# Designing a nanobody against TusB

This site on TusB, a sulfur relay protein from Oceanospirillaceae, mixes hydrophobic side chains on β-strands with loops that present backbone polar groups and acidic residues. A binder has to cover the greasy surface while giving partners to the polar groups it takes away from water. All structures and binding outcomes here are computer predictions, not measurements.

Target sequence: MTLHVINKTPSNLPLYHRMLNGLSAGDGILLIEDAVYAGLSAHQALFEGLPIDIKLGALEADIQARGLTHRLSPTFTLVNDKAFVQLSCEHDKVVSWY

Starting nanobody (VHH): EVQLVESGGGLVQPGRSLTLSCAASGFTVSYQLMGWYRQAPGKQRELVALIRGKGTSYADSVKGRFTISRDNAKNSIYLQMNSLRPEDTALYYCAKAEKIFGPGSSVIPDYWGQGTQVTVSS

Predicted complex (target, then binder):
Amino acid sequence: MTLHVINKTPSNLPLYHRMLNGLSAGDGILLIEDAVYAGLSAHQALFEGLPIDIKLGALEADIQARGLTHRLSPTFTLVNDKAFVQLSCEHDKVVSWY
Amino acid sequence: EVQLVESGGGLVQPGRSLTLSCAASGFTVSYQLMGWYRQAPGKQRELVALIRGKGTSYADSVKGRFTISRDNAKNSIYLQMNSLRPEDTALYYCAKAEKIFGPGSSVIPDYWGQGTQVTVSS
């Protein structure tokens, strides 16, 4: 299982499409930095077709820094720094989409 | 206040079909992880189906026979149950859930309906 970490805004559609095309069953997606904007309901169309076993998270610190705590779509789980470290250890591979 | 109200249960003959409904209030079902669970007498409650966005999943015992769906305008989810069998007899619950983010991720229901009884018998 691979943890996919992305840091670019959802306006970078080619990067998002490359990441989404690279998904395998049970993979996780973690939004960090400006990518946390992709977790807002305005961008749900990017993710709405994904299988349920794909995990969707957004880094809590980056959400909080941008004042987005109450705007995150229920599709995404907040992930604190401790949980991020655990996830990185628990996945076979971490791939960055920067 | 979050509320989930199931309806559509009843007594049906084997091989017939039934549709369960779950009306939600206090939150919007769009993009929310939602599911159907069931509990037969003397057994533990088990997952039947999940929906999130357009993604769905099913227990192996119901694949190909049951379909979960959502109507955002009615703020409701449904379970279409075809080719019903006596072993499908159970109290069916609607649930609002969270997915724990992790490699072996689990679904944690945090709100339940009261349940609707489905009995499959001749």
């Amino acid at each position: 299982m691979t943890l996919h970490v992305i840091n670019k805004t959802p306006s970078n559609l080619p990067l998002y499409h490359r990441m989404l095309n690279g998904l395998s069953a049970g993979d996780g997606i973690l939004l960090i930095e400006d990518a946390v904007y992709a977790g807002l309901s305005a961008h749900q169309a990017l993710f709405e077709g994904l299988p349920i076993d794909i995990k969707l998270g957004a880094l809590e610190a980056d959400i909080q820094a941008r004042g987005l705590t109450h705007r995150l779509s229920p599709t995404f789980t907040l992930v604190n720094d401790k949980a991020f470290v655990q996830l990185s250890c628990e996945h076979d591979k971490v791939v960055s989409w920067y | 206040e979050v509320q989930l109200v199931e309806s559509g249960g009843g007594l049906v003959q084997p091989g017939r079909s039934l549709t369960l409904s779950c009306a939600a209030s206090g939150f919007t079902v769009s993009y929310q992880l939602m599911g159907w669970y069931r509990q037969a007498p003397g057994k533990q409650r088990e997952l039947v189906a999940l929906i999130r966005g357009k993604g769905t999943s099913y227990a192996d015992s119901v694949k190909g026979r049951f379909t979960i769906s959502r109507d955002n305008a009615k703020n409701s989810i449904y379970l279409q149950m075809n080719s019903l069998r006596p072993e499908d007899t159970a109290l069916y619950y609607c649930a609002k859930a969270e997915k724990i983010f992790g490699p072996g991720s689990s679904v944690i229901p945090d709100y339940w309906g009261q349940g609707t009884q489905v009995t499959v018998s001749s």

Numbering is sequential along each chain and follows no antibody scheme. At the start, the binder's CDR1 meets target Q44, E48 and T75, while CDR2 lies along the target loop from E48 to I54. In CDR3, binder F101 rests against the target's strands and L87. Each step modifies the running best, and its replacements carry forward only if they improve on it.

## Step 1: Q32D

Binder Q32, in CDR1, only grazes target P74. Grafting Q32D onto the running best is predicted to loosen its grip on the target. The variant cannot be placed reliably, so contacts do not explain the loss, though a new negative charge may be unwelcome near an acidic site.

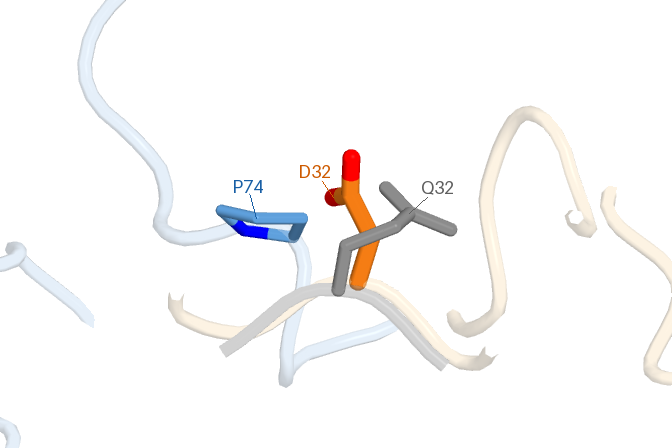
Q32D laid onto the earlier design's pose near target P74, with the old side chain gray, the new one orange and target residues blue. Only one of the repeated predictions is pictured each time, with dashes for its possible hydrogen bonds; the text counts only contacts that most of the models share.

## Step 2: Y31W, G55H and S105H

Binder Y31 lies against target Q44 and hydrogen-bonds to E48 and, through its backbone, to T75. Binder G55 skims target E48, L50 and I52, while binder S105 leans on target K55. Status of this trio: predicted affinity greatly diminished versus the running best. No dependable binding geometry emerges, and the blame cannot be assigned to any one replacement.

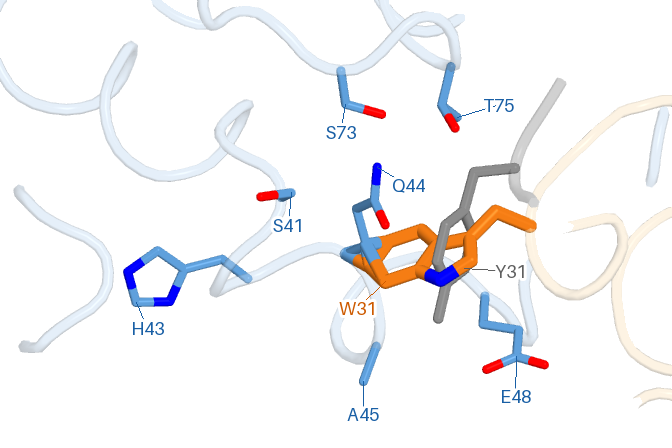
Y31W with target S41, Q44, E48 and T75.

## Step 3: G102V

Binder G102, in CDR3, hydrogen-bonds through its backbone to target K55. The G102V variant's computed affinity, compared with that of the running best, is lower. Its placement is uncertain, but a branched side chain may crowd the target or distort the loop beside binder F101.

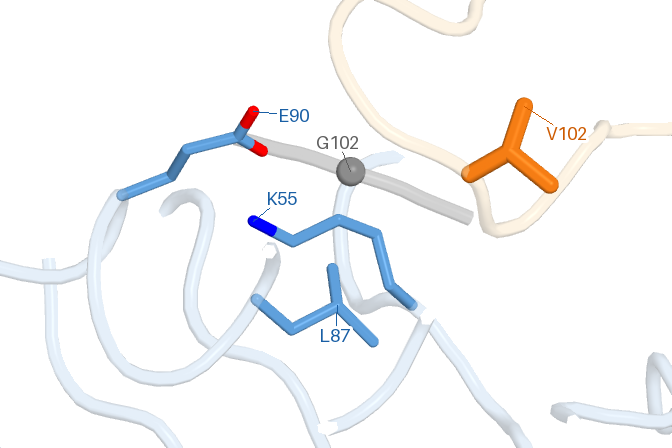
G102V laid onto the earlier design's pose, with target K55, L87 and E90.

## Step 4: L33I, G55R and S105R

Binder L33 contacts target I52, binder G55 sits at the edge of the same target loop, and binder S105 meets target K55. For the modelled complex, this combination is a strongly affinity-reducing change. No trustworthy pose results. Two long, charged side chains may be hard to accommodate, but neither is tested alone.

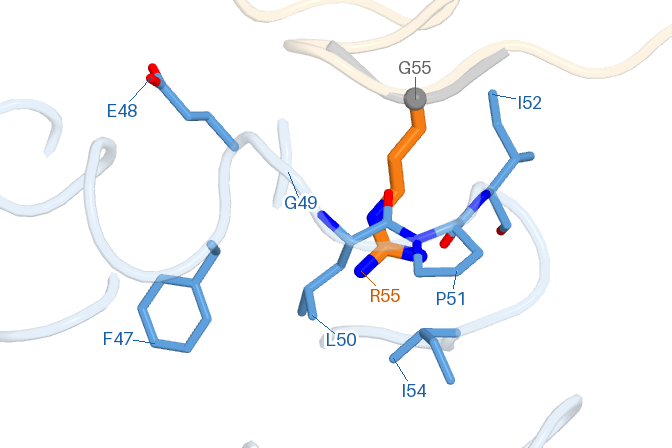
G55R laid onto the earlier design's pose, with target F47 through I52 and I54.

## Step 5: S106E

Binder S106, in CDR3, has no lasting contact with the target. Grafting S106E onto the running best improves its predicted grip, and the replacement is carried forward. The glutamate makes no lasting contact either, so the interface does not explain the gain. An effect on loop shape or longer-range electrostatics is possible.

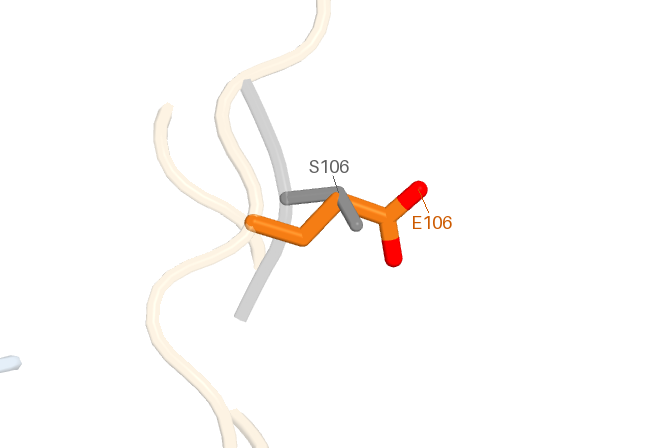
S106E, with no target residue close enough to be drawn.

## Step 6: L50I

Binder L50, in CDR2, makes a hydrophobic contact with target I52. Status of L50I: predicted affinity sharply diminished versus the running best. The complex no longer has a well-defined arrangement. Isoleucine is as large and as greasy as leucine but branches closer to the backbone, which suggests that shape matters here.

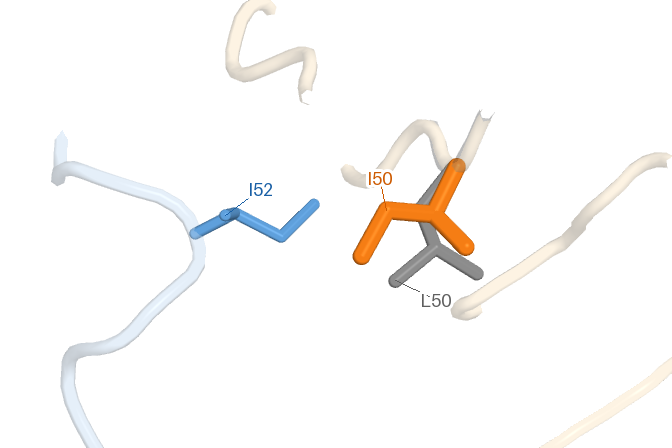
L50I beside target I52.

## Step 7: K99Q

Binder K99, in CDR3, lies against target I52 and D53, and its backbone hydrogen-bonds to target T77. The K99Q variant's predicted affinity is higher than that of the running best, so K99Q joins S106E.

Glutamine keeps the T77 bond, adds a hydrogen bond to the backbone of target I52 and rests against target K55. Binder F101 also gains contact with target G28. A neutral amide probably suits this spot because it can satisfy the loop's backbone without bringing a positive charge near K55.

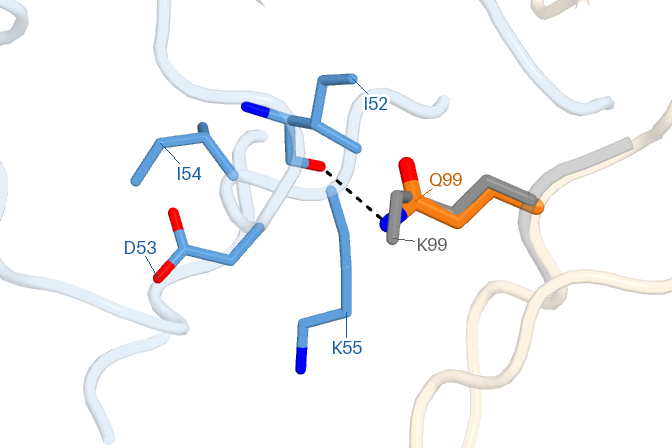
K99Q with target I52, D53, I54 and K55.

## Step 8: G55Y

Binder G55, in CDR2, makes only glancing contact with target E48, L50 and I52. Grafting G55Y onto the running best is expected to loosen its grip severely. The variant finds no convincing position on the target. There may be no room for a ring against the target loop, or CDR2 may need a backbone conformation that favors glycine.

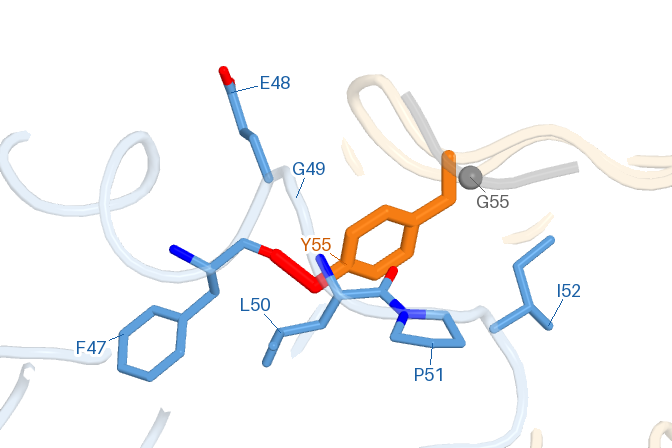
G55Y with target F47 through I52.

## Step 9: E98Q, Q99L and E106S

Binder E98 and E106 have no persistent target contacts, whereas binder Q99 hydrogen-bonds to target I52 and T77 and touches K55. Status of this set: computed affinity diminished versus the running best.

Leucine lies against target D53 and K55 but makes neither hydrogen bond, and the other two positions still have no steady partner. The missing bonds are a plausible cause, although this step also undoes the favorable S106E.

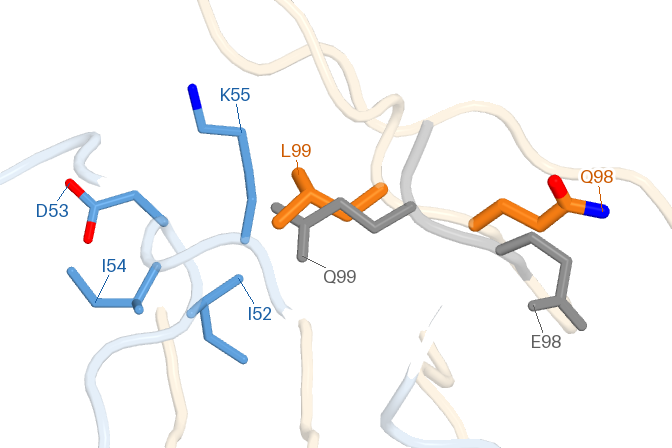
Q99L and E98Q with target I52, D53, I54 and K55.

## Step 10: L33I, G53R and G55V

Binder L33 rests on target I52. Binder G53 and G55 both brush target E48, and G55 also skims target L50 and I52. This variant's modelled affinity, compared with that of the running best, is far lower. Its binding geometry is unresolved. Replacing two glycines may crowd or strain CDR2, though L33I could also contribute.

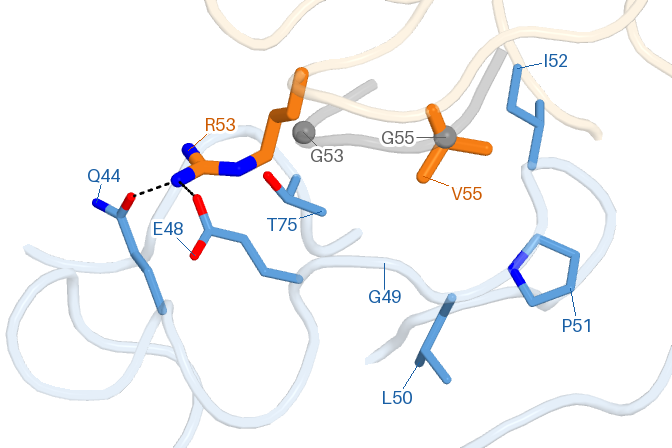
G55V and G53R with target Q44, E48 through I52, and T75.

## Step 11: G53N, Q99Y and G102Y

In the running best, binder G53 grazes target E48, binder Q99 bonds to target I52 and T77, and binder G102 lightly touches target K55, L87 and E90. For the complex, these replacements together are predicted to reduce affinity greatly.

Binder N53 hydrogen-bonds to target Q44 and T75 and lies against E48, while binder Y102 reaches target A83. Binder Y99 keeps the contacts with target K55 and T77 but loses the I52 bond. The new contacts may fail to repay that loss and the cost of fitting two rings into CDR3.

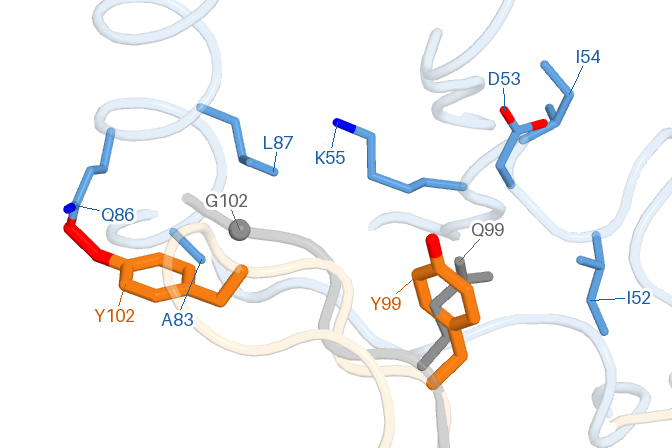
Q99Y and G102Y with target I52 through K55, A83, Q86 and L87.

## Step 12: Q99I

Binder Q99 links target I52 and T77 through hydrogen bonds while resting on K55. Grafting Q99I onto the running best loosens its predicted grip. Isoleucine makes only faint contact with those three residues, and binder F101 loses its contact with target G28. A branched hydrocarbon cannot replace the amide's hydrogen bonding, and it may also shift the loop.

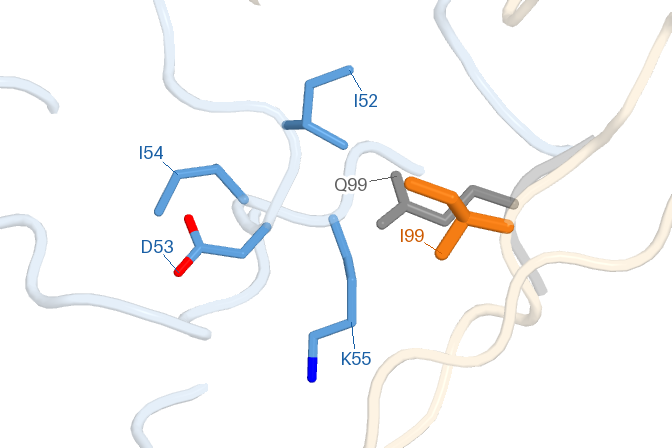
Q99I with target I52, D53, I54 and K55.

## Step 13: P103Y

Binder P103, in CDR3, sits against E90 on a target helix. Status of P103Y: predicted affinity diminished versus the running best. Tyrosine keeps that contact and adds a hydrogen bond from its backbone to E90, so the contacts do not account for the decline. Proline's rigidity may help hold CDR3 in shape.

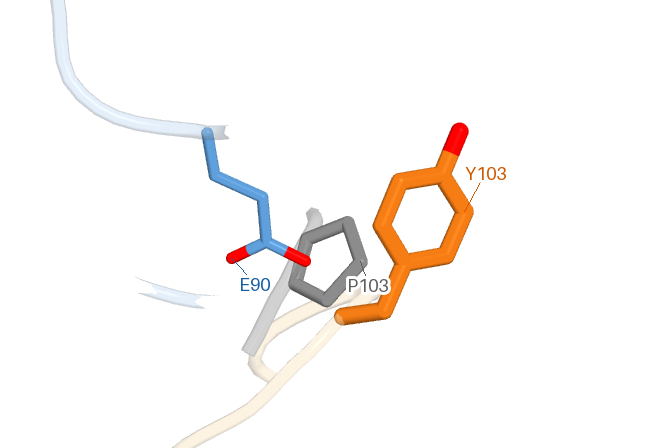
P103Y beside target E90.

## Step 14: Q99N

Binder Q99, which reaches the backbone of target I52 and also contacts K55 and T77, is shortened by one methylene. The Q99N variant's computed affinity is lower than that of the running best. Asparagine keeps the T77 bond but bonds to the backbone of target P74 and T75 in place of I52. An amide alone seems insufficient, and glutamine's length probably lets it reach the more useful partner.

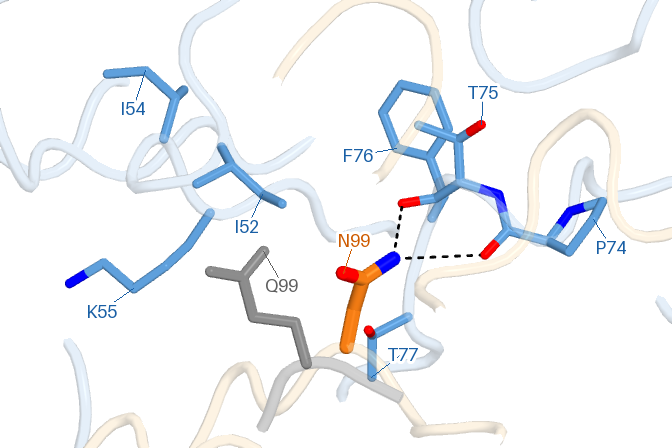
Q99N with target I52, K55, P74, T75 and T77.

## Step 15: G102W

Binder G102 lies just within reach of target K55, L87 and E90. For the modelled complex, G102W is a strongly affinity-reducing change. Tryptophan merely brushes target Q86, while binder Q99 loses its bond to target I52 and binder F101 loses contact with target L3 and G28. The large ring appears to displace its neighbors while contributing little itself.

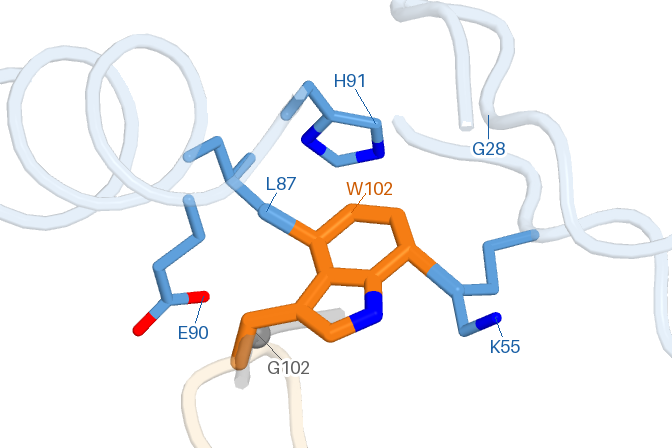
G102W with target G28, K55, L87, E90 and H91.

## Step 16: S30R, Y31L and G104R

Binder S30 and G104 have no stable target partners. Binder Y31 lies against target Q44 and hydrogen-bonds to E48 and T75. Grafting these three replacements onto the running best improves its predicted grip, and all are carried forward.

Leucine gives up the E48 bond but keeps the Q44 contact and the backbone bond to T75, and it now also nestles against target S41 and P74. Binder R30 only grazes target S41, as binder R104 does target K55. A snugger fit at position 31 is a plausible explanation, but no variant separates the three effects.

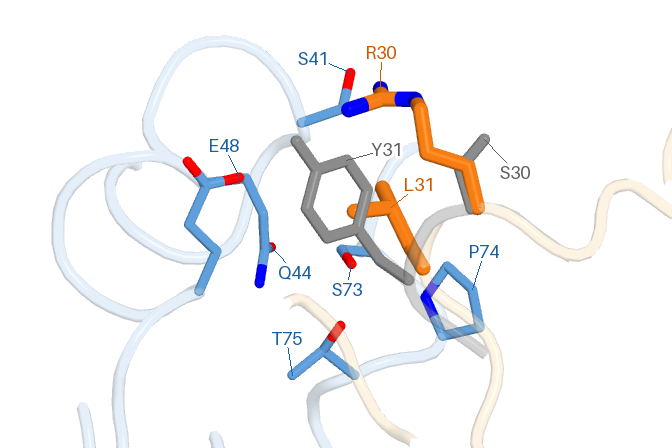
Y31L and S30R with target S41, Q44, E48, P74 and T75.

## Step 17: L50D

Binder L50 rests against the side chain of target I52. Status of L50D: predicted affinity greatly diminished versus the running best. The variant has no credible bound arrangement. A short, charged side chain is probably a poor partner for I52, and the earlier L50I result suggests that this position needs leucine's shape as well as its hydrophobicity.

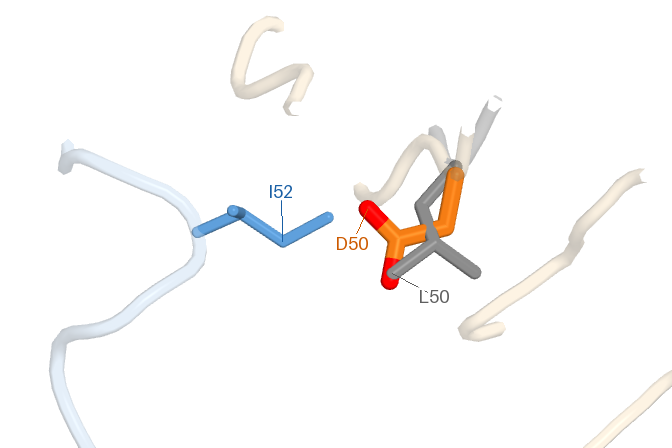
L50D beside target I52.

## The design with S30R, Y31L, K99Q, G104R and S106E

The best design overall comes from step 16. It is predicted to bind far better than the starting nanobody, and its interface is modelled with moderate confidence.

Final sequence: EVQLVESGGGLVQPGRSLTLSCAASGFTVRLQLMGWYRQAPGKQRELVALIRGKGTSYADSVKGRFTISRDNAKNSIYLQMNSLRPEDTALYYCAKAEQIFGPRSEVIPDYWGQGTQVTVSS

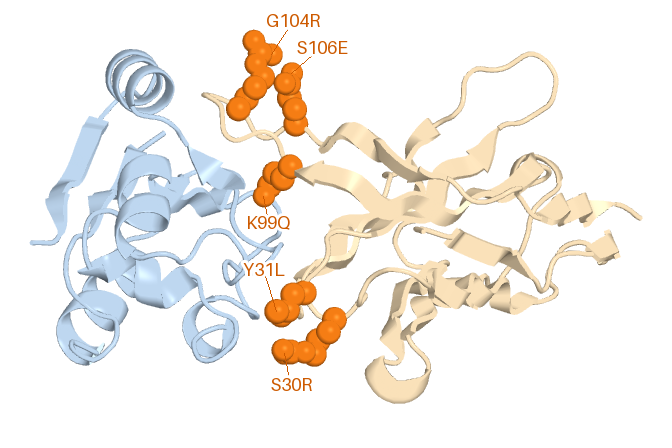
The whole final complex, with the target pale blue, the binder pale orange and the side chains that differ from the start as orange spheres.

## What TusB wants from a binder

The predictions favor a hydrophobic anchor flanked by hydrogen bonds to the target's backbone. Binder F101 supplies the anchor, covering a patch that includes target L3, I29, L56, V79 and L87. Binder R52 bonds to the backbone of target P51 and I54, and binder K54 pairs with target E48 through a salt bridge and a backbone hydrogen bond. None of these three binder residues is ever replaced, so their importance is inferred from contacts alone.

Among the binder positions tested, the predictions favor leucine at 50 against target I52, glutamine at 99 to reach that residue's backbone, and proline at 103 beside target E90. Leucine at 31 is favored in company with arginines at 30 and 104. Glutamate at 106 helps for reasons the contacts do not reveal.

The predictions also favor keeping glycine at binder positions 55 and 102, and possibly at 53, which changes only in combinations. They argue against bulk at those positions, aspartate at 32, isoleucine or aspartate at 50, and shorter or purely hydrophobic side chains at 99. An added contact is no assurance of better predicted binding, particularly when it costs a loop its glycine or proline.